# Fitting a nanobody to the strands of a RimP domain protein

How does a binder cover hydrophobic side chains while satisfying the charges around them? This site, on a ribosome maturation factor RimP C-terminal domain-containing protein from Mycoplasmopsis, posed that problem: its strands carried leucine and valine alongside both acidic and basic residues.

Target sequence: MNWKEILQKEFGNDVFDAKIEKEDGITFLFVTSNYSDMNQVEELAKKISDFLNLNYENKMNFDSLSVQSKGVKLVYEIDELGELINEFIEVNLIKNLNKQEKFIGKLLEVNEDSILVEWNAKGQFRKQVIEKTNIKKVEKHIKF

Starting nanobody: EVQLVESGGGLVQAGGSLRLSCVASGIIIEENQMAWYRQPPGNERDWVATIYNDYTAYADSVKGRFTVSRDNAKNTLYLQMNSLEPEDTATYYCWDEDNEIWGQGTLVTVSS

Structure prediction before any mutation:
Amino acid sequence: MNWKEILQKEFGNDVFDAKIEKEDGITFLFVTSNYSDMNQVEELAKKISDFLNLNYENKMNFDSLSVQSKGVKLVYEIDELGELINEFIEVNLIKNLNKQEKFIGKLLEVNEDSILVEWNAKGQFRKQVIEKTNIKKVEKHIKF
Amino acid sequence: EVQLVESGGGLVQAGGSLRLSCVASGIIIEENQMAWYRQPPGNERDWVATIYNDYTAYADSVKGRFTVSRDNAKNTLYLQMNSLEPEDTATYYCWDEDNEIWGQGTLVTVSS
Repeated sequence: MNWKEILQKEFGNDVFDAKIEKEDGITFLFVTSNYSDMNQVEELAKKISDFLNLNYENKMNFDSLSVQSKGVKLVYEIDELGELINEFIEVNLIKNLNKQEKFIGKLLEVNEDSILVEWNAKGQFRKQVIEKTNIKKVEKHIKF
Repeated sequence: EVQLVESGGGLVQAGGSLRLSCVASGIIIEENQMAWYRQPPGNERDWVATIYNDYTAYADSVKGRFTVSRDNAKNTLYLQMNSLEPEDTATYYCWDEDNEIWGQGTLVTVSS
């Protein structure tokens, strides 16, 4: 039973992967969602459970269903920054800009040689251009 | 003294064009991140455009209508504003991000 093919046919790109694995004597169908929003992951889990119960009741070779988001990639390479447009990021600098060793803000644009970040400068939303050659590290910033 | 002095504002009909200038003295702006901001009457100051070397960026509301540029020989920043709308009415400010200096502003009024 190829659960990845079955679930991708029904749910399209919402399902990244599906595999059968055993943990502590329990056989799981582990489904990885392309959603990173936990509300969407929970909604997808409901839809998958309903679909399986309706169409595969006596054909399931697993005891439990687990639907999880794709792991959050923490550190990004310079050539991957296009994936972070409109996301909140932390940019650590090689050389300080205006006494800042890092910027935490929203990535607005990525061009050939630089990026544009909107950041909160003591209550003022300002735009900072950062040269790619001055970037030490970029991480996705998880705001609580 | 270090100064940014804007000029070129005025009253213009909707659909018209204006070119704003910002002349810098006491500093050289060639290698600085420069920007235009605007403050509509009764509102907060909003970002309009940024220039750094050959890179330019614009607020969504002005993309395709406004162009930021500079003349390094004249130490002057420009904002070409085309297809002006009444919503563009504001005081326009020149900003030097590196030195954290505002100009005094130039008023643009766009009438219907």

Every structure and outcome described here was predicted by computer, and none was measured. Residues are numbered sequentially along each chain, without an antibody numbering scheme. Each nanobody mutant was compared with the parent sequence, meaning the best design up to that point.

## 1. Y to L at position 52

Substituting Y to L at position 52, in CDR2, left predicted affinity about the same, and the parent sequence was kept. The tyrosine had rested against target V129 and E131 and hydrogen-bonded to E131. Leucine retained only the V129 contact, suggesting that hydrophobic packing mattered more here than the hydrogen bond.

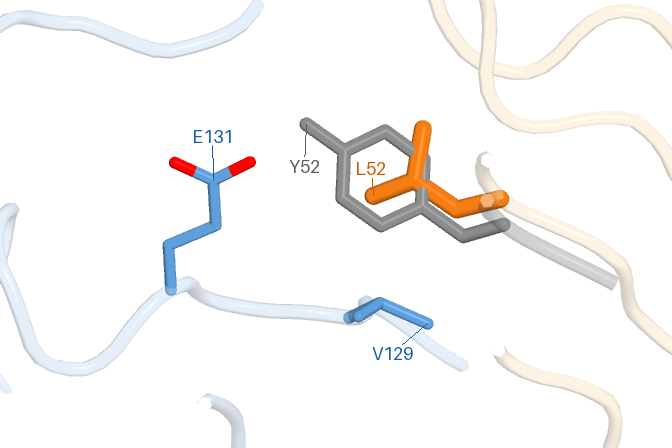
Y to L at position 52, with the old side chain gray, the new one orange, and target V129 and E131 blue. Here and below, any dashes link polar atoms that lie close in one sampled model; the text follows the consensus of the predictions, so the two can differ.

## 2. Y to N at position 52

The mutant with Y to N at position 52 ranked far worse. It could not be placed reliably on the target, so its contacts were unknown. Asparagine is close to leucine in size but polar, which probably made it a poor partner for target V129.

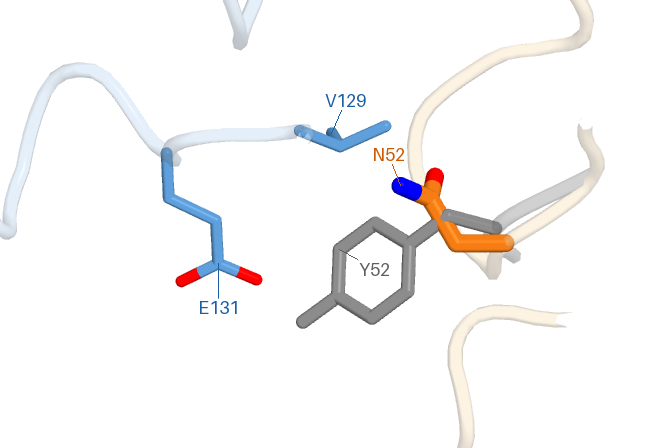
Y to N at position 52, overlaid on the parent's pose beside target V129 and E131.

## 3. Q to M at position 33

With Q to M at position 33, in CDR1, predicted affinity fell sharply. The glutamine had hydrogen-bonded to target Q128 and to the backbone of target K127 and V129, while packing against Q128 and V129. Methionine has similar reach but no amide, a likely reason why no convincing complex emerged.

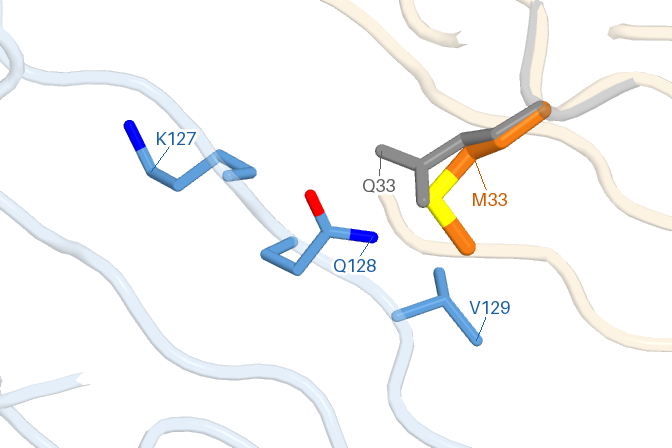
Q to M at position 33, overlaid on the parent's pose with target K127, Q128 and V129.

## 4. D to E at position 98

Changing D to E at position 98, in CDR3, made little difference to the ranking and was not carried forward. Both acids only grazed target N98, so the extra carbon found nothing new to touch.

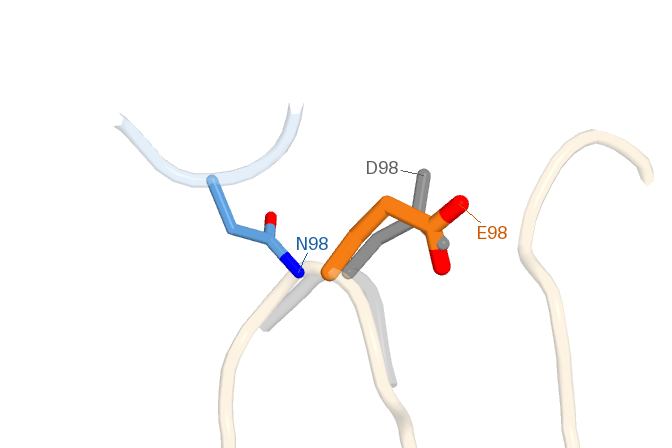
D to E at binder position 98, near target N98.

## 5. Y to D at position 55

The modelled interaction got weaker with Y to D at position 55, in CDR2. Tyrosine had hydrogen-bonded to target E109 and lain against N111, L116 and V129. The mutant had no dependable placement. Aspartate plausibly gave up packing while bringing negative charge toward target E109, D113 and E131.

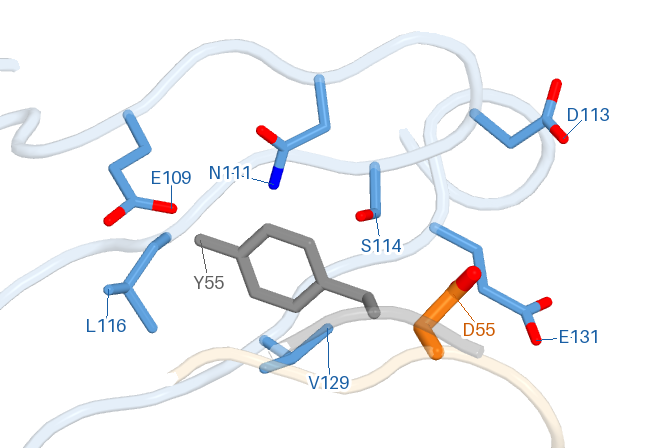
Y to D at position 55, among target residues including E109, D113, V129 and E131.

## 6. Substitutions at positions 33, 52 and 55

This mutant combined Q to G at position 33, Y to F at position 52 and Y to Q at position 55, and it ranked far worse. Its binding geometry was uncertain. Glycine removed the side chain that had gripped the target backbone, which may have been enough, although the three effects could not be separated.

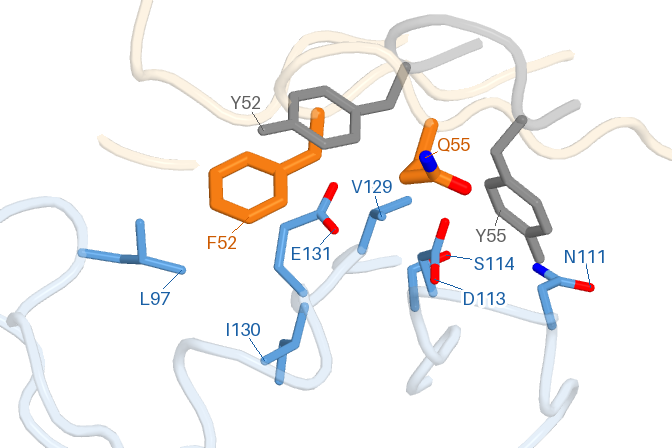
Y to Q at position 55 and Y to F at position 52, near target L97, S114, V129 and E131.

## 7. Y to L at position 55

Predicted affinity held roughly steady with Y to L at position 55, so the parent sequence stayed. Leucine lost the hydrogen bond to target E109 and sat against S114, V129 and E131. Binder Y52 and A57 gained packing with target L97 and L116, respectively.

However, binder Y52 lost its hydrogen bond to target E131, binder Q33 stopped packing against target V129, and binder D60 approached the like-charged target E109. Gains and losses may have cancelled.

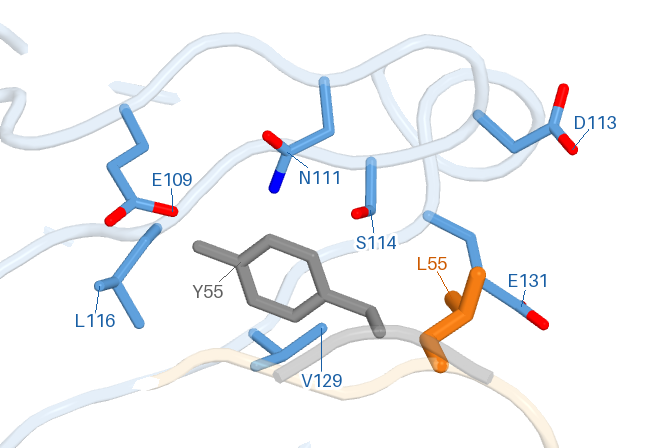
Y to L at position 55, with target residues including E109, S114, V129 and E131.

## 8. E to D at position 97

Predicted affinity rose with E to D at position 97, in CDR3, and this mutant became the parent sequence. Both acids formed a salt bridge with target R126, but a backbone hydrogen bond switched from target N98 to R126.

Elsewhere, binder Y55 lost its hydrogen bond to target E109 and gained packing with D113, S114 and E131. Binder Y52 lost its bond to target E131, and binder Q33 its packing with target V129. The shorter acid seemed to let the nanobody settle differently while keeping the charge pair.

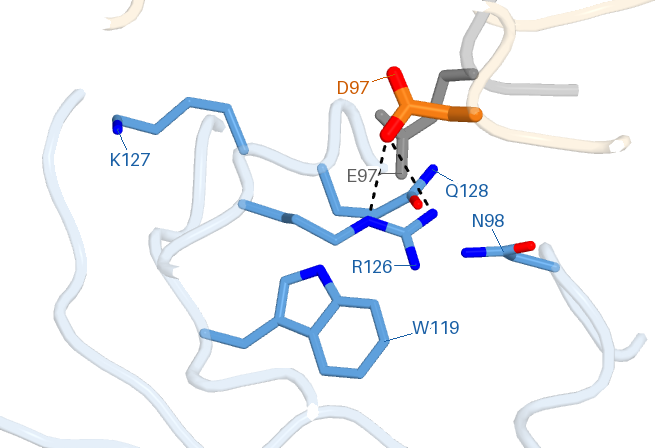
E to D at binder position 97, with target N98, W119, R126, K127 and Q128.

## 9. Substitutions at positions 33, 50 and 55

Together, Q to H at position 33, T to I at position 50 and Y to G at position 55 made the modelled interaction much weaker. No trustworthy arrangement was found. Binder T50 had only brushed target K127 and V129, so losing the glutamine's hydrogen bonds or the tyrosine's packing seemed likelier causes, though isoleucine could also have crowded the interface.

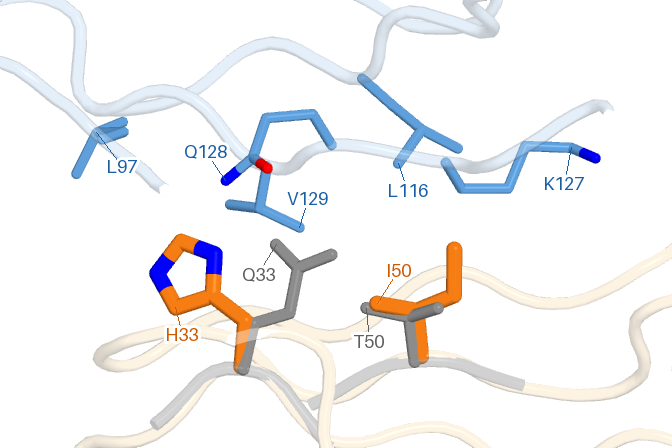
Q to H at position 33 and T to I at position 50, overlaid on the parent's pose near target K127, Q128 and V129.

## 10. Substitutions at positions 29, 34 and 98

Predicted affinity was far lower with I to L at position 29, M to I at position 34 and D to Y at position 98. The two CDR1 residues had made no consistent target contact, binder D98 had scarcely reached target N98, and the mutant's placement was unresolved. The contacts did not explain this loss.

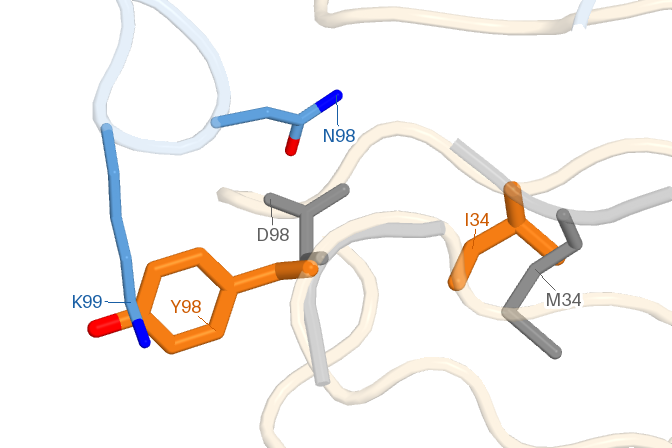
D to Y at position 98 and M to I at position 34, with target N98 and K99.

## 11. Y to H at position 55

The mutant carrying Y to H at position 55 ranked better and took over as the parent sequence. Histidine preserved the packing against target D113, S114, V129 and E131 and added a hydrogen bond to E131. Binder N53 also gained a bond to that glutamate. The smaller ring apparently positioned a donor well without sacrificing its neighbours.

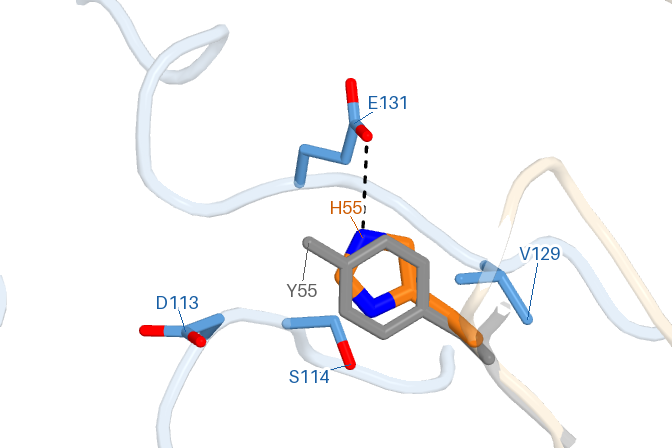
Y to H at position 55, beside target D113, S114, V129 and E131.

## 12. Substitutions at positions 33, 52 and 97

Combining Q to E at position 33, Y to N at position 52 and D to I at position 97 made predicted affinity fall steeply. The model settled on no clear binding mode. Asparagine at 52 had already been damaging alone. In addition, glutamate lacked the amide donor suited to the target backbone, and isoleucine could not form the salt bridge with target R126.

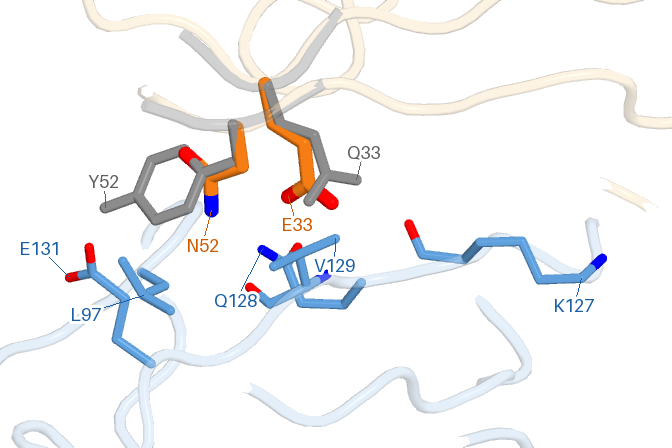
Q to E at position 33 and Y to N at position 52, overlaid on the parent's pose near target K127, Q128, V129 and E131.

## 13. E to N at position 100

After E to N at position 100, in CDR3, the modelled interaction got weaker. Glutamate had formed a salt bridge with target R126, whereas asparagine made no lasting contact. A new hydrogen bond between binder D97 and target N98 apparently could not make up for the missing charge pair.

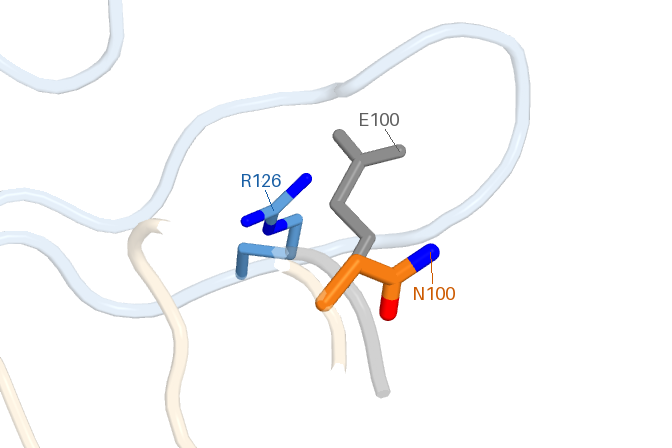
E to N at position 100, near target R126.

## 14. Substitutions at positions 52, 57 and 98

A mutant with Y to H at position 52, A to P at position 57 and D to H at position 98 ranked worse. Binder H52 still touched target V129 but no longer L97 or E131, and the hydrogen bond from binder H55 moved from target E131 to S114. Proline kept alanine's contact with target L116 and added V129, while position 98 stayed peripheral. Reduced contact with target L97 and E131 was one possible cause.

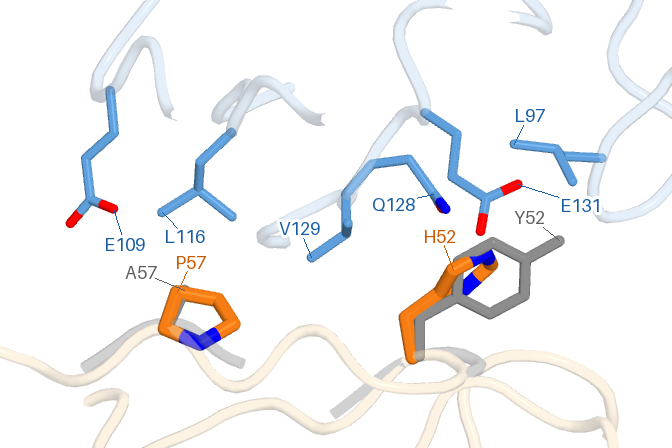
Y to H at position 52 and A to P at position 57, near target L97, L116, V129 and E131.

## 15. Substitutions at positions 52, 53 and 55

With Y to L at position 52, N to R at position 53 and H to N at position 55, the modelled interaction got stronger, and all three entered the parent sequence. Leucine covered target L97 and V129 but dropped tyrosine's contact with E131. Arginine replaced a hydrogen bond to E131 with a salt bridge. Binder N55 packed less widely than histidine but hydrogen-bonded to target S114 and E131.

This division of hydrophobic and polar roles may have outweighed the approach of binder D60 to the like-charged target E109. No single substitution could be credited.

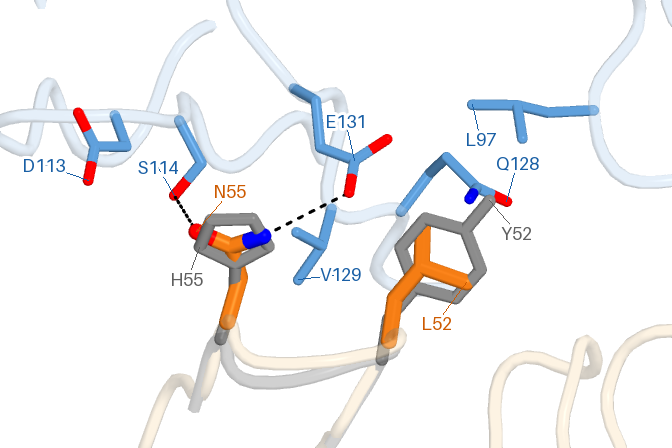
H to N at position 55 and Y to L at position 52, near target L97, S114, V129 and E131.

## 16. Substitutions at positions 52, 98 and 100

Introducing L to F at position 52, D to S at position 98 and E to R at position 100 gave much lower predicted affinity. Phenylalanine kept the contacts with target L97 and V129, and serine gained a hydrogen bond to target N98. However, binder R100 put positive charge against target R126 where a salt bridge had been, and binder N55 lost its bond to target E131. The charge reversal was the likeliest cause, consistent with the milder loss when position 100 was made neutral.

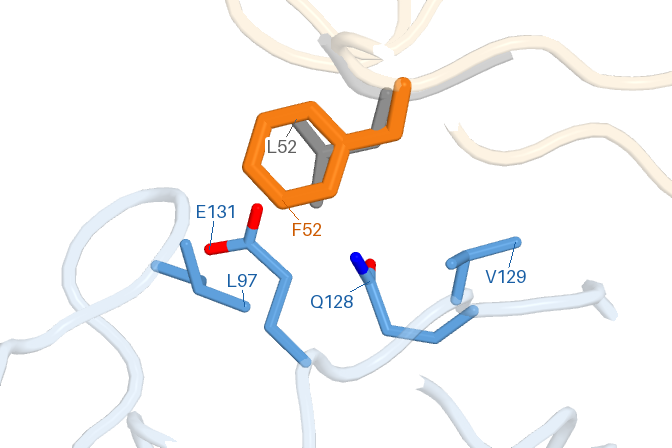
L to F at position 52, with target L97, Q128, V129 and E131.

## What this target wants from a binder

The best design was mutant 15, which ranked far better than the start and had a moderately confident predicted interface. It carried Y to L at position 52, N to R at position 53, Y to N at position 55 and E to D at position 97.

Final nanobody: EVQLVESGGGLVQAGGSLRLSCVASGIIIEENQMAWYRQPPGNERDWVATILRDNTAYADSVKGRFTVSRDNAKNTLYLQMNSLEPEDTATYYCWDDDNEIWGQGTLVTVSS

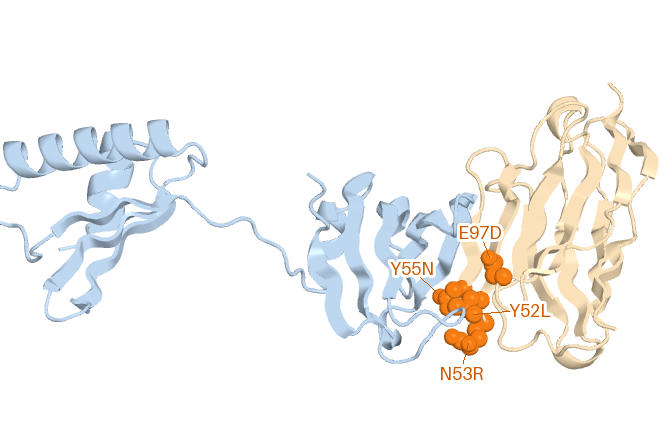
The final complex, with the target pale blue, the binder pale orange and the side chains that differ from the start as orange spheres.

The predictions favored glutamine at binder position 33 to hydrogen-bond along the target strand, and acids at 97 and 100 to pair with target R126, with aspartate preferred at 97. They favored a hydrophobic side chain such as leucine at 52, over target L97 and V129, next to partners for target E131: arginine at 53 and a hydrogen-bond donor such as histidine or asparagine at 55. Binder W47, A57 and K63 also met target K127, L116 and E109, respectively, although none was tested alone.

The predictions argued against asparagine at 52, aspartate at 55 and removing or reversing the charge at 100. They also favored leaving binder Q33 alone, since every mutant that replaced it ranked far worse.